A minibinder against the methyltransferase RsmD

The target was the 16S rRNA (guanine(966)-N(2))-methyltransferase RsmD from a Planctomycetota bacterium: MLASVSDAAPALLYPARVRIIAGEYRGRRLEAVPGDGTRPMLDRVKESLFSTLQQRFDGARVLDLFSGTGSLGLEALSRGAAHVRLVESHVAALKVLRDNAKALDVVKRVEIVRGDALDPALWDVAGAAPDVVFCDPPYPLLESGPLRRKLFDAIRALVLERMSDGILVFHSPRRVVLASEFGAGLEIDEREYGTNSLWYVERAAESHPSGARAPEAGA

The starting design was a 65-residue minibinder: RRPTRDELYRRHRMALMYFGGNDLSAAQGDEMFDYMYGNYSNDDVARILADRDAWLAFRAAYRAR

Here is the predicted structure of the unmutated complex.
């Protein structure tokens, strides 16, 4: 009896928890929907993400496209983001997200919006383009077909058309997404973490020379 | 039609992230897929990879071996 009981321990007796890792709300716990709902990014992957982009959050406008319980967006706020918009379409996840913002006493410091993350009308943060975008999409958006195409079209539109010097961080399973799916004009850096990948996506540097080139003197 | 091994491998990577197992190393994930693919029919693999409860049952059985 003992071994089988330990393997079957109910999730309700040990609720899934997400934690703010650093900054103003370091150590604070975030509630998640028990037994179902969004799976938060693994803490090691989240730590690497925020360590990589450390200097970009202070004073930043941050857009969390598939915010779930708010793990990424609320972490960015804790690390000094000036404005955070959290987009979520699922009603149960929105309730948890709002409860988490209330528990941290940050309801007036973030903008929580119910809607389709791929709708460009939702992409402004405090009336302007975001500096940092988190894109942690749910399962259906990574299946082949029209939704996946819409996802990559949205990523391209955000980075190339809406943002000027910003960066988008895309989270996927390892070896499910190809770099070629992001298309031309983007600088892409993939970092792998076990069975996960983070993709850092920004506008490619201009290829034009910075001014007229002088003839080489030695020639 | 019938999914290829590469399609089942990609679905396995999706299951690791969305159904459970995202804490595994790349080698552990690959070993688990090789075990699944080698010990289950193609239809059973596809069924397990499409259903969170079937996936969790597979994970428990794999862990117990």
């Amino acid at each position: 009896m003992l071994a089988s009981v330990s393997d079957a321990a109910p999730a309700l007796l040990y609720p899934a928890r997400v934690r703010i890792i650093a900054g103003e709300y370091r150590g604070r716990r975030l509630e998640a929907v028990p037994g179902d709902g969004t799976r938060p990014m693994l803490d090691r992957v989240k730590e690497s993400l925020f360590s990589t982009l450390q200097q970009r959050f202070d004073g930043a406008r941050v857009l969390d496209l598939f915010s779930g319980t708010g793990s990424l967006g609320l972490e960015a706020l804790s690390r000094g983001a000036a404005h955070v918009r959290l987009v979520e379409s699922h009603v149960a996840a929105l309730k948890v997200l709002r409860d988490n913002a209330k528990a941290l006493d940050v309801v007036k410091r973030v903008e929580i919006v119910r809607g389709d993350a791929l709708d460009p009308a939702l992409w402004d943060v405090a009336g302007a383009a975001p500096d940092v975008v988190f894109c942690d999409p749910p399962y259906p958006l990574l299946e082949s077909g029209p939704l996946r195409r819409k996802l990559f079209d949205a990523i391209r539109a955000l980075v190339l058309e809406r943002m000027s010097d910003g960066i988008l961080v895309f989270h996927s399973p390892r070896r499910v997404v190809l770099a070629s799916e992001f298309g031309a004009g983007l600088e892409i850096d993939e970092r792998e973490y076990g069975t996960n990948s983070l993709w850092y996506v920004e506008r490619a540097a201009e290829s034009h020379p910075s001014g007229a080139r002088a003839p080489e003197a030695g020639a | 039609r019938r999914p290829t091994r590469d399609e089942l491998y990609r679905r396995h990577r999706m299951a690791l992230m969305y159904f459970g197992g995202n804490d595994l190393s790349a080698a552990q994930g690959d070993e688990m897929f090789d075990y699944m693919y080698g010990n289950y029919s193609n239809d059973d693999v596809a069924r397990i990879l499409a259903d969170r409860d079937a996936w969790l049952a597979f994970r428990a059985a794999y862990r117990a071996r």

The site consisted mostly of target loops, with a helical patch at Tyr139 and Leu142 and a strand from His171 to Pro173. The binder laid its first helix across these, while the loop after that helix reached the target's Leu42, Thr195 and Asn196. All structures and binding effects described here were computed, and none was measured. Each candidate carried two binder mutations and was compared with the parent sequence, the best design up to that point.

1. The candidate with N22S and W55F was predicted to bind far more weakly than the parent sequence. The binder's loop residue Asn22 had hydrogen-bonded through its backbone to the target's Thr195 and Asn196, whereas Trp55, in the fourth helix, had no lasting contact. No reliable complex emerged. Serine could in principle keep backbone bonds, so a change in loop shape or folding may have been responsible.

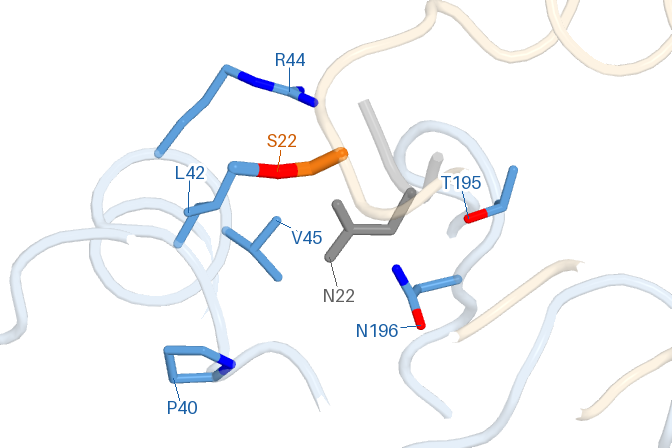
N22S near the target's Leu42, Thr195 and Asn196, with the old side chain gray, the new one orange and target residues blue. Dashes in these pictures mark polar contacts in a single prediction; the text counts only contacts that most of the models share.

2. N22R with A26L was a probable large impairment. The binder's Ala26, in the second helix, had rested against the target's Arg174. Both replacements added bulk at the interface, and arginine brought positive charge to an arginine-rich site. Either might explain why the model could not place the binder.

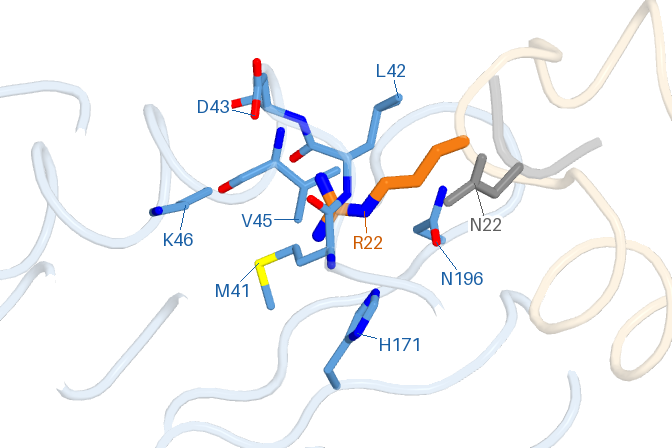
N22R overlaid on the earlier pose, near the target's Leu42, Asp43 and Asn196.

3. The F19Y and R63S variant was computed to be the stronger binder and became the parent sequence. Tyr19, in the binder's first helix, lay against the target's Tyr139 as phenylalanine had, and position 63, in the fourth helix, stayed clear of the target. The binder's Asn22 lost its backbone bond to the target's Thr195. These contacts did not explain the gain.

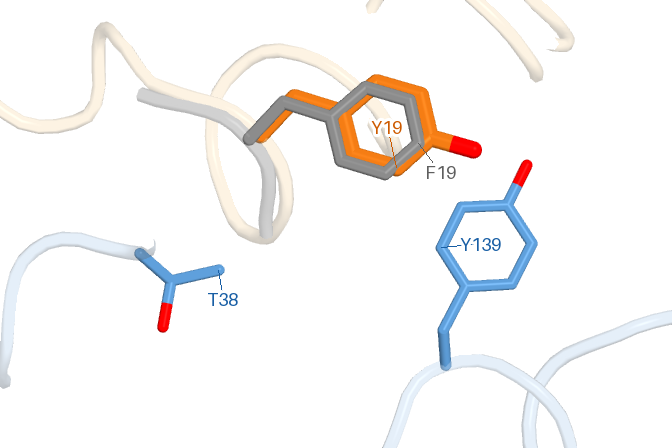
F19Y beside the target's Thr38 and Tyr139.

4. Modelling M14L with Y18F suggested much poorer binding. The binder's Met14 and Tyr18, both in the first helix, had shared the target's Tyr139, Leu142 and Pro173, and Tyr18 had hydrogen-bonded to the backbone of the target's Pro137. Phenylalanine lacks the hydroxyl for that bond, and leucine is branched where methionine is flexible. The resulting pose was uncertain.

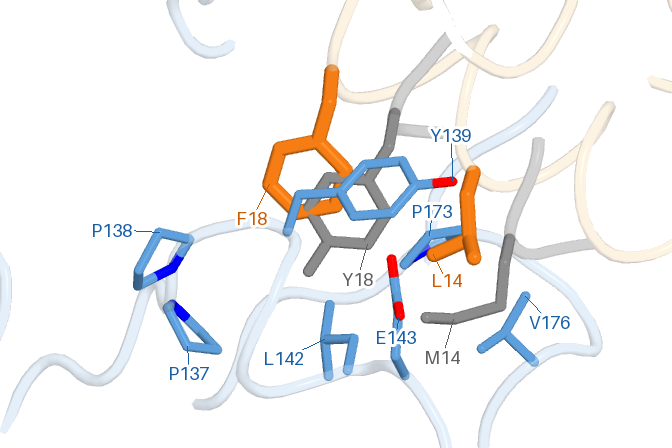
M14L and Y18F among the target's Pro137, Tyr139, Leu142 and Pro173.

5. Predicted affinity after Y9A and D23L was sharply reduced. The binder's Tyr9, in the first helix, had no regular target contact, and its loop residue Asp23 had leaned on the target's Leu42. Leucine might seem a natural partner there, yet no dependable pose remained, and the old contacts offered no clear reason.

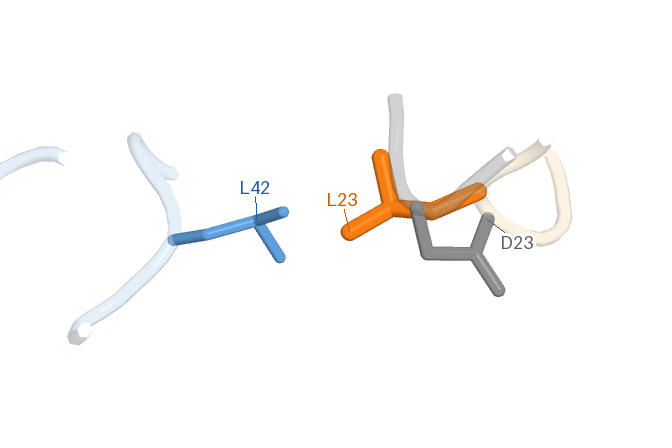
D23L overlaid on the earlier pose, beside the target's Leu42.

6. L24S and R52Q together were expected to lower affinity greatly. The binder's loop residue Leu24 had shared a main-chain hydrogen bond with the target's Thr195, while Arg52, in the fourth helix, only grazed the target's Gly35 to Gly37. The binder no longer docked convincingly, perhaps because leucine had helped hold its loop in shape.

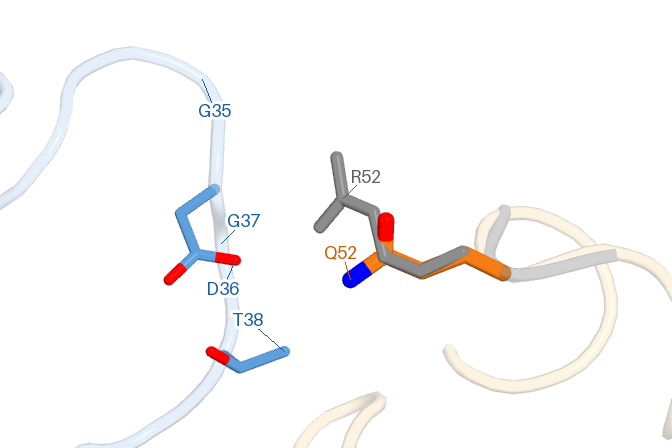
R52Q overlaid on the earlier pose, near the target's Gly35 to Thr38.

7. The candidate with M14V and G21I was predicted to bind far more weakly, with no settled pose. Valine probably lacked the reach of the binder's Met14, which had spanned the target's Tyr139, Leu142, Pro173 and Val176. The binder's Gly21 had only brushed the target's Thr195, but isoleucine may have restricted the loop's turn.

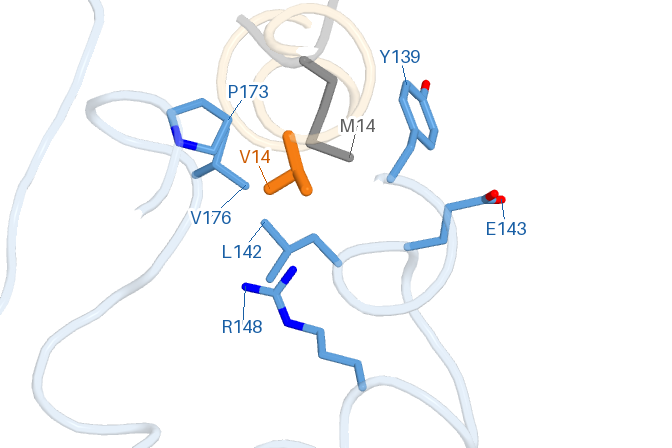
M14V overlaid on the earlier pose, among the target's Tyr139, Leu142, Pro173 and Val176.

8. M14I with N22S was a probable severe impairment. In this parent sequence, Asn22 touched the target's Arg39 and Leu42, bonded to the backbone of its Pro40, and kept a main-chain bond to its Asn196. Shortening that side chain and branching the binder's residue 14 plausibly disturbed two separate anchors, although no trustworthy complex was available to show it.

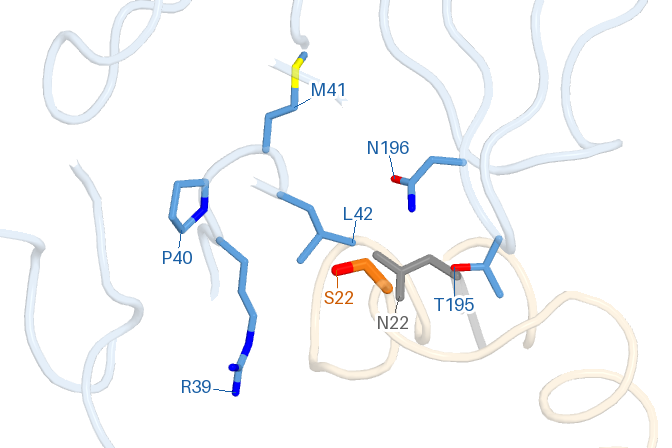
N22S near the target's Arg39, Pro40, Leu42 and Asn196.

9. The L24V and R52F variant was modelled as much the weaker binder and could not be placed reliably. Valine kept the binder's position 24 hydrophobic, but branching next to the backbone may have hindered its bond to the target's Thr195. Phenylalanine also removed the charge of the binder's Arg52 near the target's Asp36, so the cause stayed ambiguous.

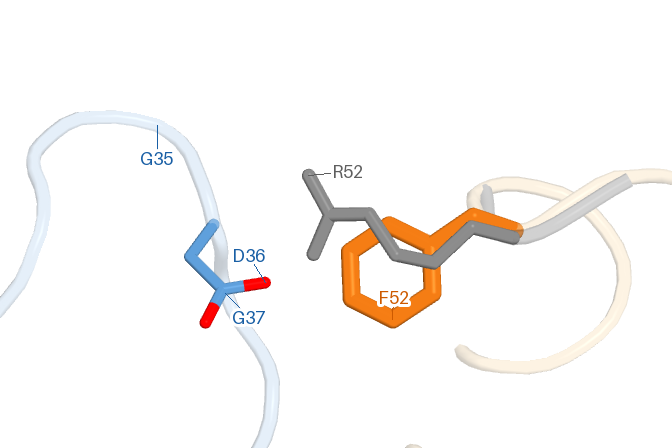
R52F overlaid on the earlier pose, near the target's Gly35, Asp36 and Gly37.

10. Modelling Y18F with S25L suggested far poorer binding, and the pose was unresolved. The binder again gave up the hydroxyl that reached the target's Pro137. Its loop residue Ser25 had lightly touched the target's Gly194 and Thr195, where leucine may have been too bulky.

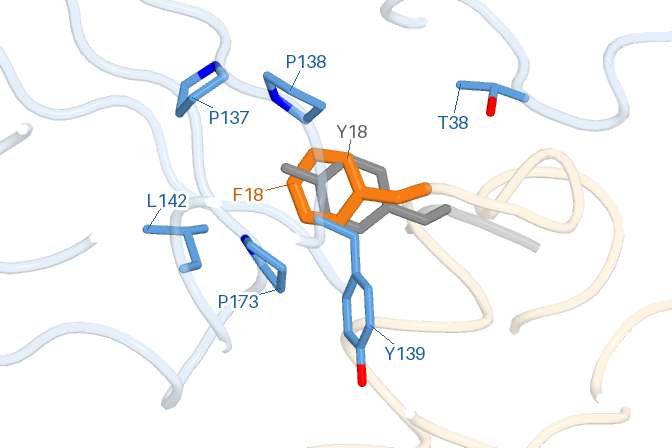
Y18F beside the target's Pro137, Pro138, Tyr139 and Pro173.

11. Predicted affinity after Y19F and G21Y fell steeply, leaving no credible complex. Phenylalanine at the binder's position 19 had already packed against the target's Tyr139 in the starting design. Suspicion therefore fell more on placing a large ring at the binder's Gly21, where the loop may have needed glycine's flexibility.

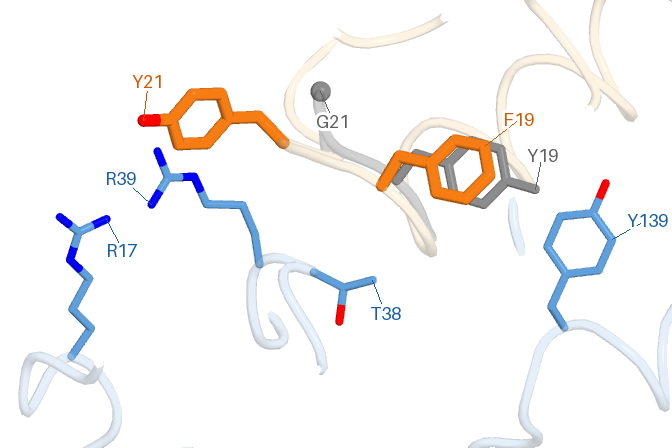
G21Y and Y19F overlaid on the earlier pose, near the target's Thr38, Arg39 and Tyr139.

12. Y18F and D23Q were expected to lower affinity greatly. The binder's Phe18 retained the packing of tyrosine, and its Gln23 still met the target's Leu42. However, the hydrogen bond to the target's Pro137 disappeared, and the binder's Met14 slipped off the target's Pro173. Alongside the earlier Y18F candidates, this suggested that the hydroxyl mattered, though it was never removed alone.

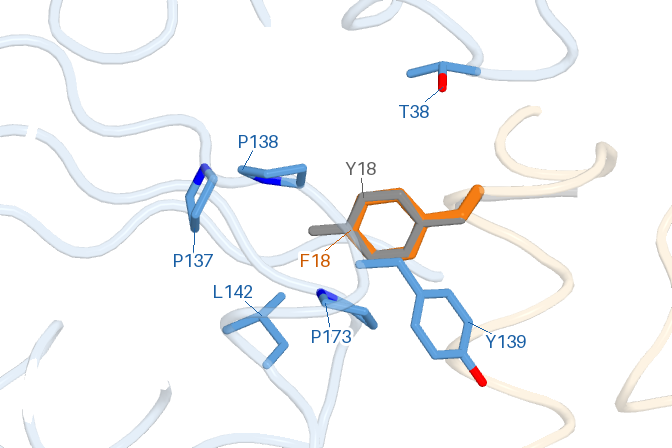
Y18F among the target's Pro137, Pro138, Tyr139 and Leu142.

13. The candidate with M17R and R52M was predicted to bind far more weakly. The binder's Met17, in the first helix, had lain along the target's His171, Ser172 and Pro173, and burying a charge there was probably costly. Its Arg52 had made only glancing contact around the target's Asp36. No convincing pose was found.

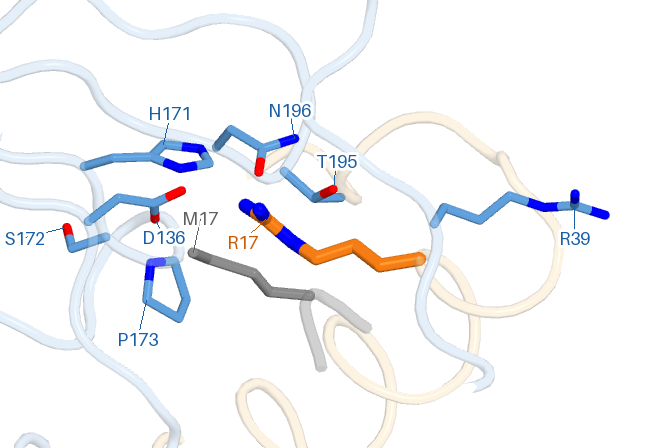
M17R overlaid on the earlier pose, near the target's His171, Ser172 and Pro173.

14. R13Y with D30E was a probable improvement, and both mutations entered the parent sequence. The binder's Arg13, in the first helix, had touched the target's Val176 but sat near the like-charged Arg174. Tyr13 instead packed against the target's Arg174, Arg175 and Thr195, so relief of repulsion was a plausible cause. In the binder's second helix, Asp30 had skimmed the target's Arg174, and Glu30 skimmed Arg175. The binder's Tyr9 gained packing and a hydrogen bond with Arg175, while its Ala26 left Arg174.

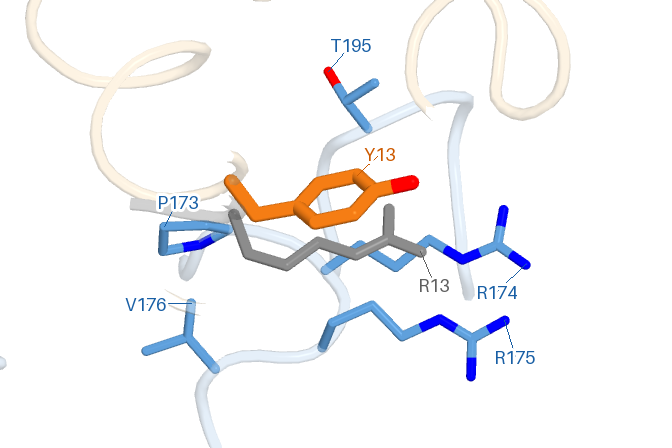
R13Y beside the target's Arg174, Arg175, Val176 and Thr195.

15. The R10Y and R52K variant was computed to be much the weaker binder, without a dependable pose. The binder's Arg10, in the first helix, had been marginally in contact with the target's Arg175 and Val176, as had its Arg52 with the target's Asp36. Lysine preserved the charge, and such light contacts did not account for the loss.

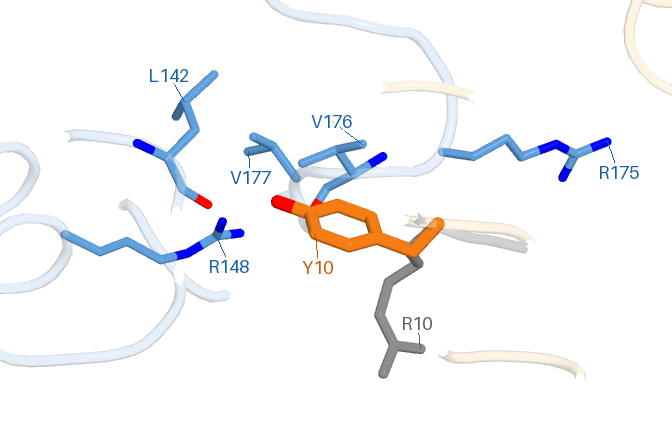
R10Y overlaid on the earlier pose, near the target's Leu142, Arg175 and Val176.

16. Modelling Y19D with A26Y suggested much poorer binding and gave no secure placement. Aspartate removed the binder ring that had rested on the target's Tyr139. The binder's Ala26 had sat against the target's Gly194, where tyrosine probably had too little room.

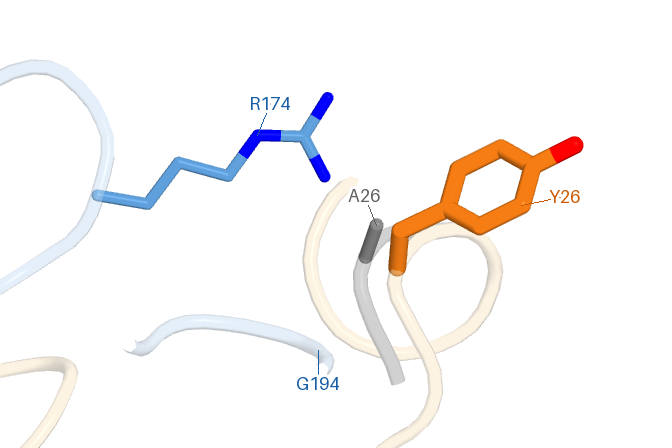
A26Y overlaid on the earlier pose, near the target's Arg174 and Gly194.

17. Predicted affinity after Y13N and Y19F improved, and both were kept. The binder's Asn13 traded tyrosine's packing for a hydrogen bond to the backbone of the target's Arg174, while its Phe19 stayed on the target's Tyr139. The binder's Tyr9 moved its hydrogen bond from the target's Arg175 to Arg174, its Ala26 regained Arg174, and its Met14 reached the target's Glu143. A small neutral side chain at 13 may have let these neighbors settle, though its contribution was not isolated.

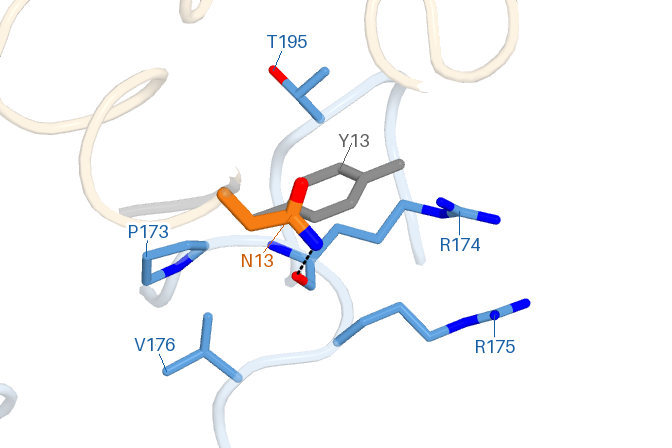
Y13N beside the target's Pro173, Arg174 and Arg175.

Candidate 17 was the best design overall: RRPTRDELYRRHNMALMYFGGNDLSAAQGEEMFDYMYGNYSNDDVARILADRDAWLAFRAAYSAR

It differed from the start by R13N, D30E and R63S, and was predicted to bind far more strongly, with a confidently modelled interface.

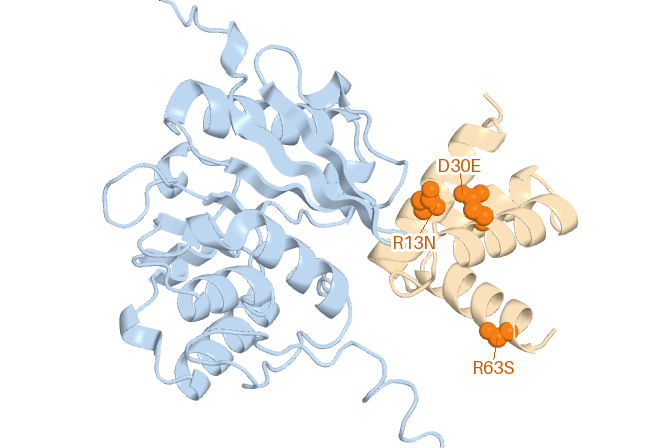
The final complex, with the target pale blue, the binder pale orange and side chains changed from the start as orange spheres.

The predictions favored a binder whose first helix carried the interface: flexible Met14 against the target's Tyr139, Leu142 and Val176, Met17 along its His171 to Pro173, and Tyr18 bonding to the backbone of its Pro137. Either phenylalanine or tyrosine served at binder position 19. Around the target's Arg174, they favored neutral or acidic partners, with the binder's Tyr9 and Asn13 making hydrogen bonds and its Glu30 a salt bridge. In the binder's loop, they favored keeping Gly21 through Ser25, particularly Asn22 against the target's Thr195 and Asn196, followed by a small residue at 26.

The changes to avoid, on these predictions, were branching at binder position 14, positive charge at 13 or 17, loss of the Tyr18 hydroxyl, and bulk at 21 or 26. Every candidate that replaced the binder's Arg52 also fared badly, for unclear reasons. Because mutations always came in pairs, each preference remained an inference.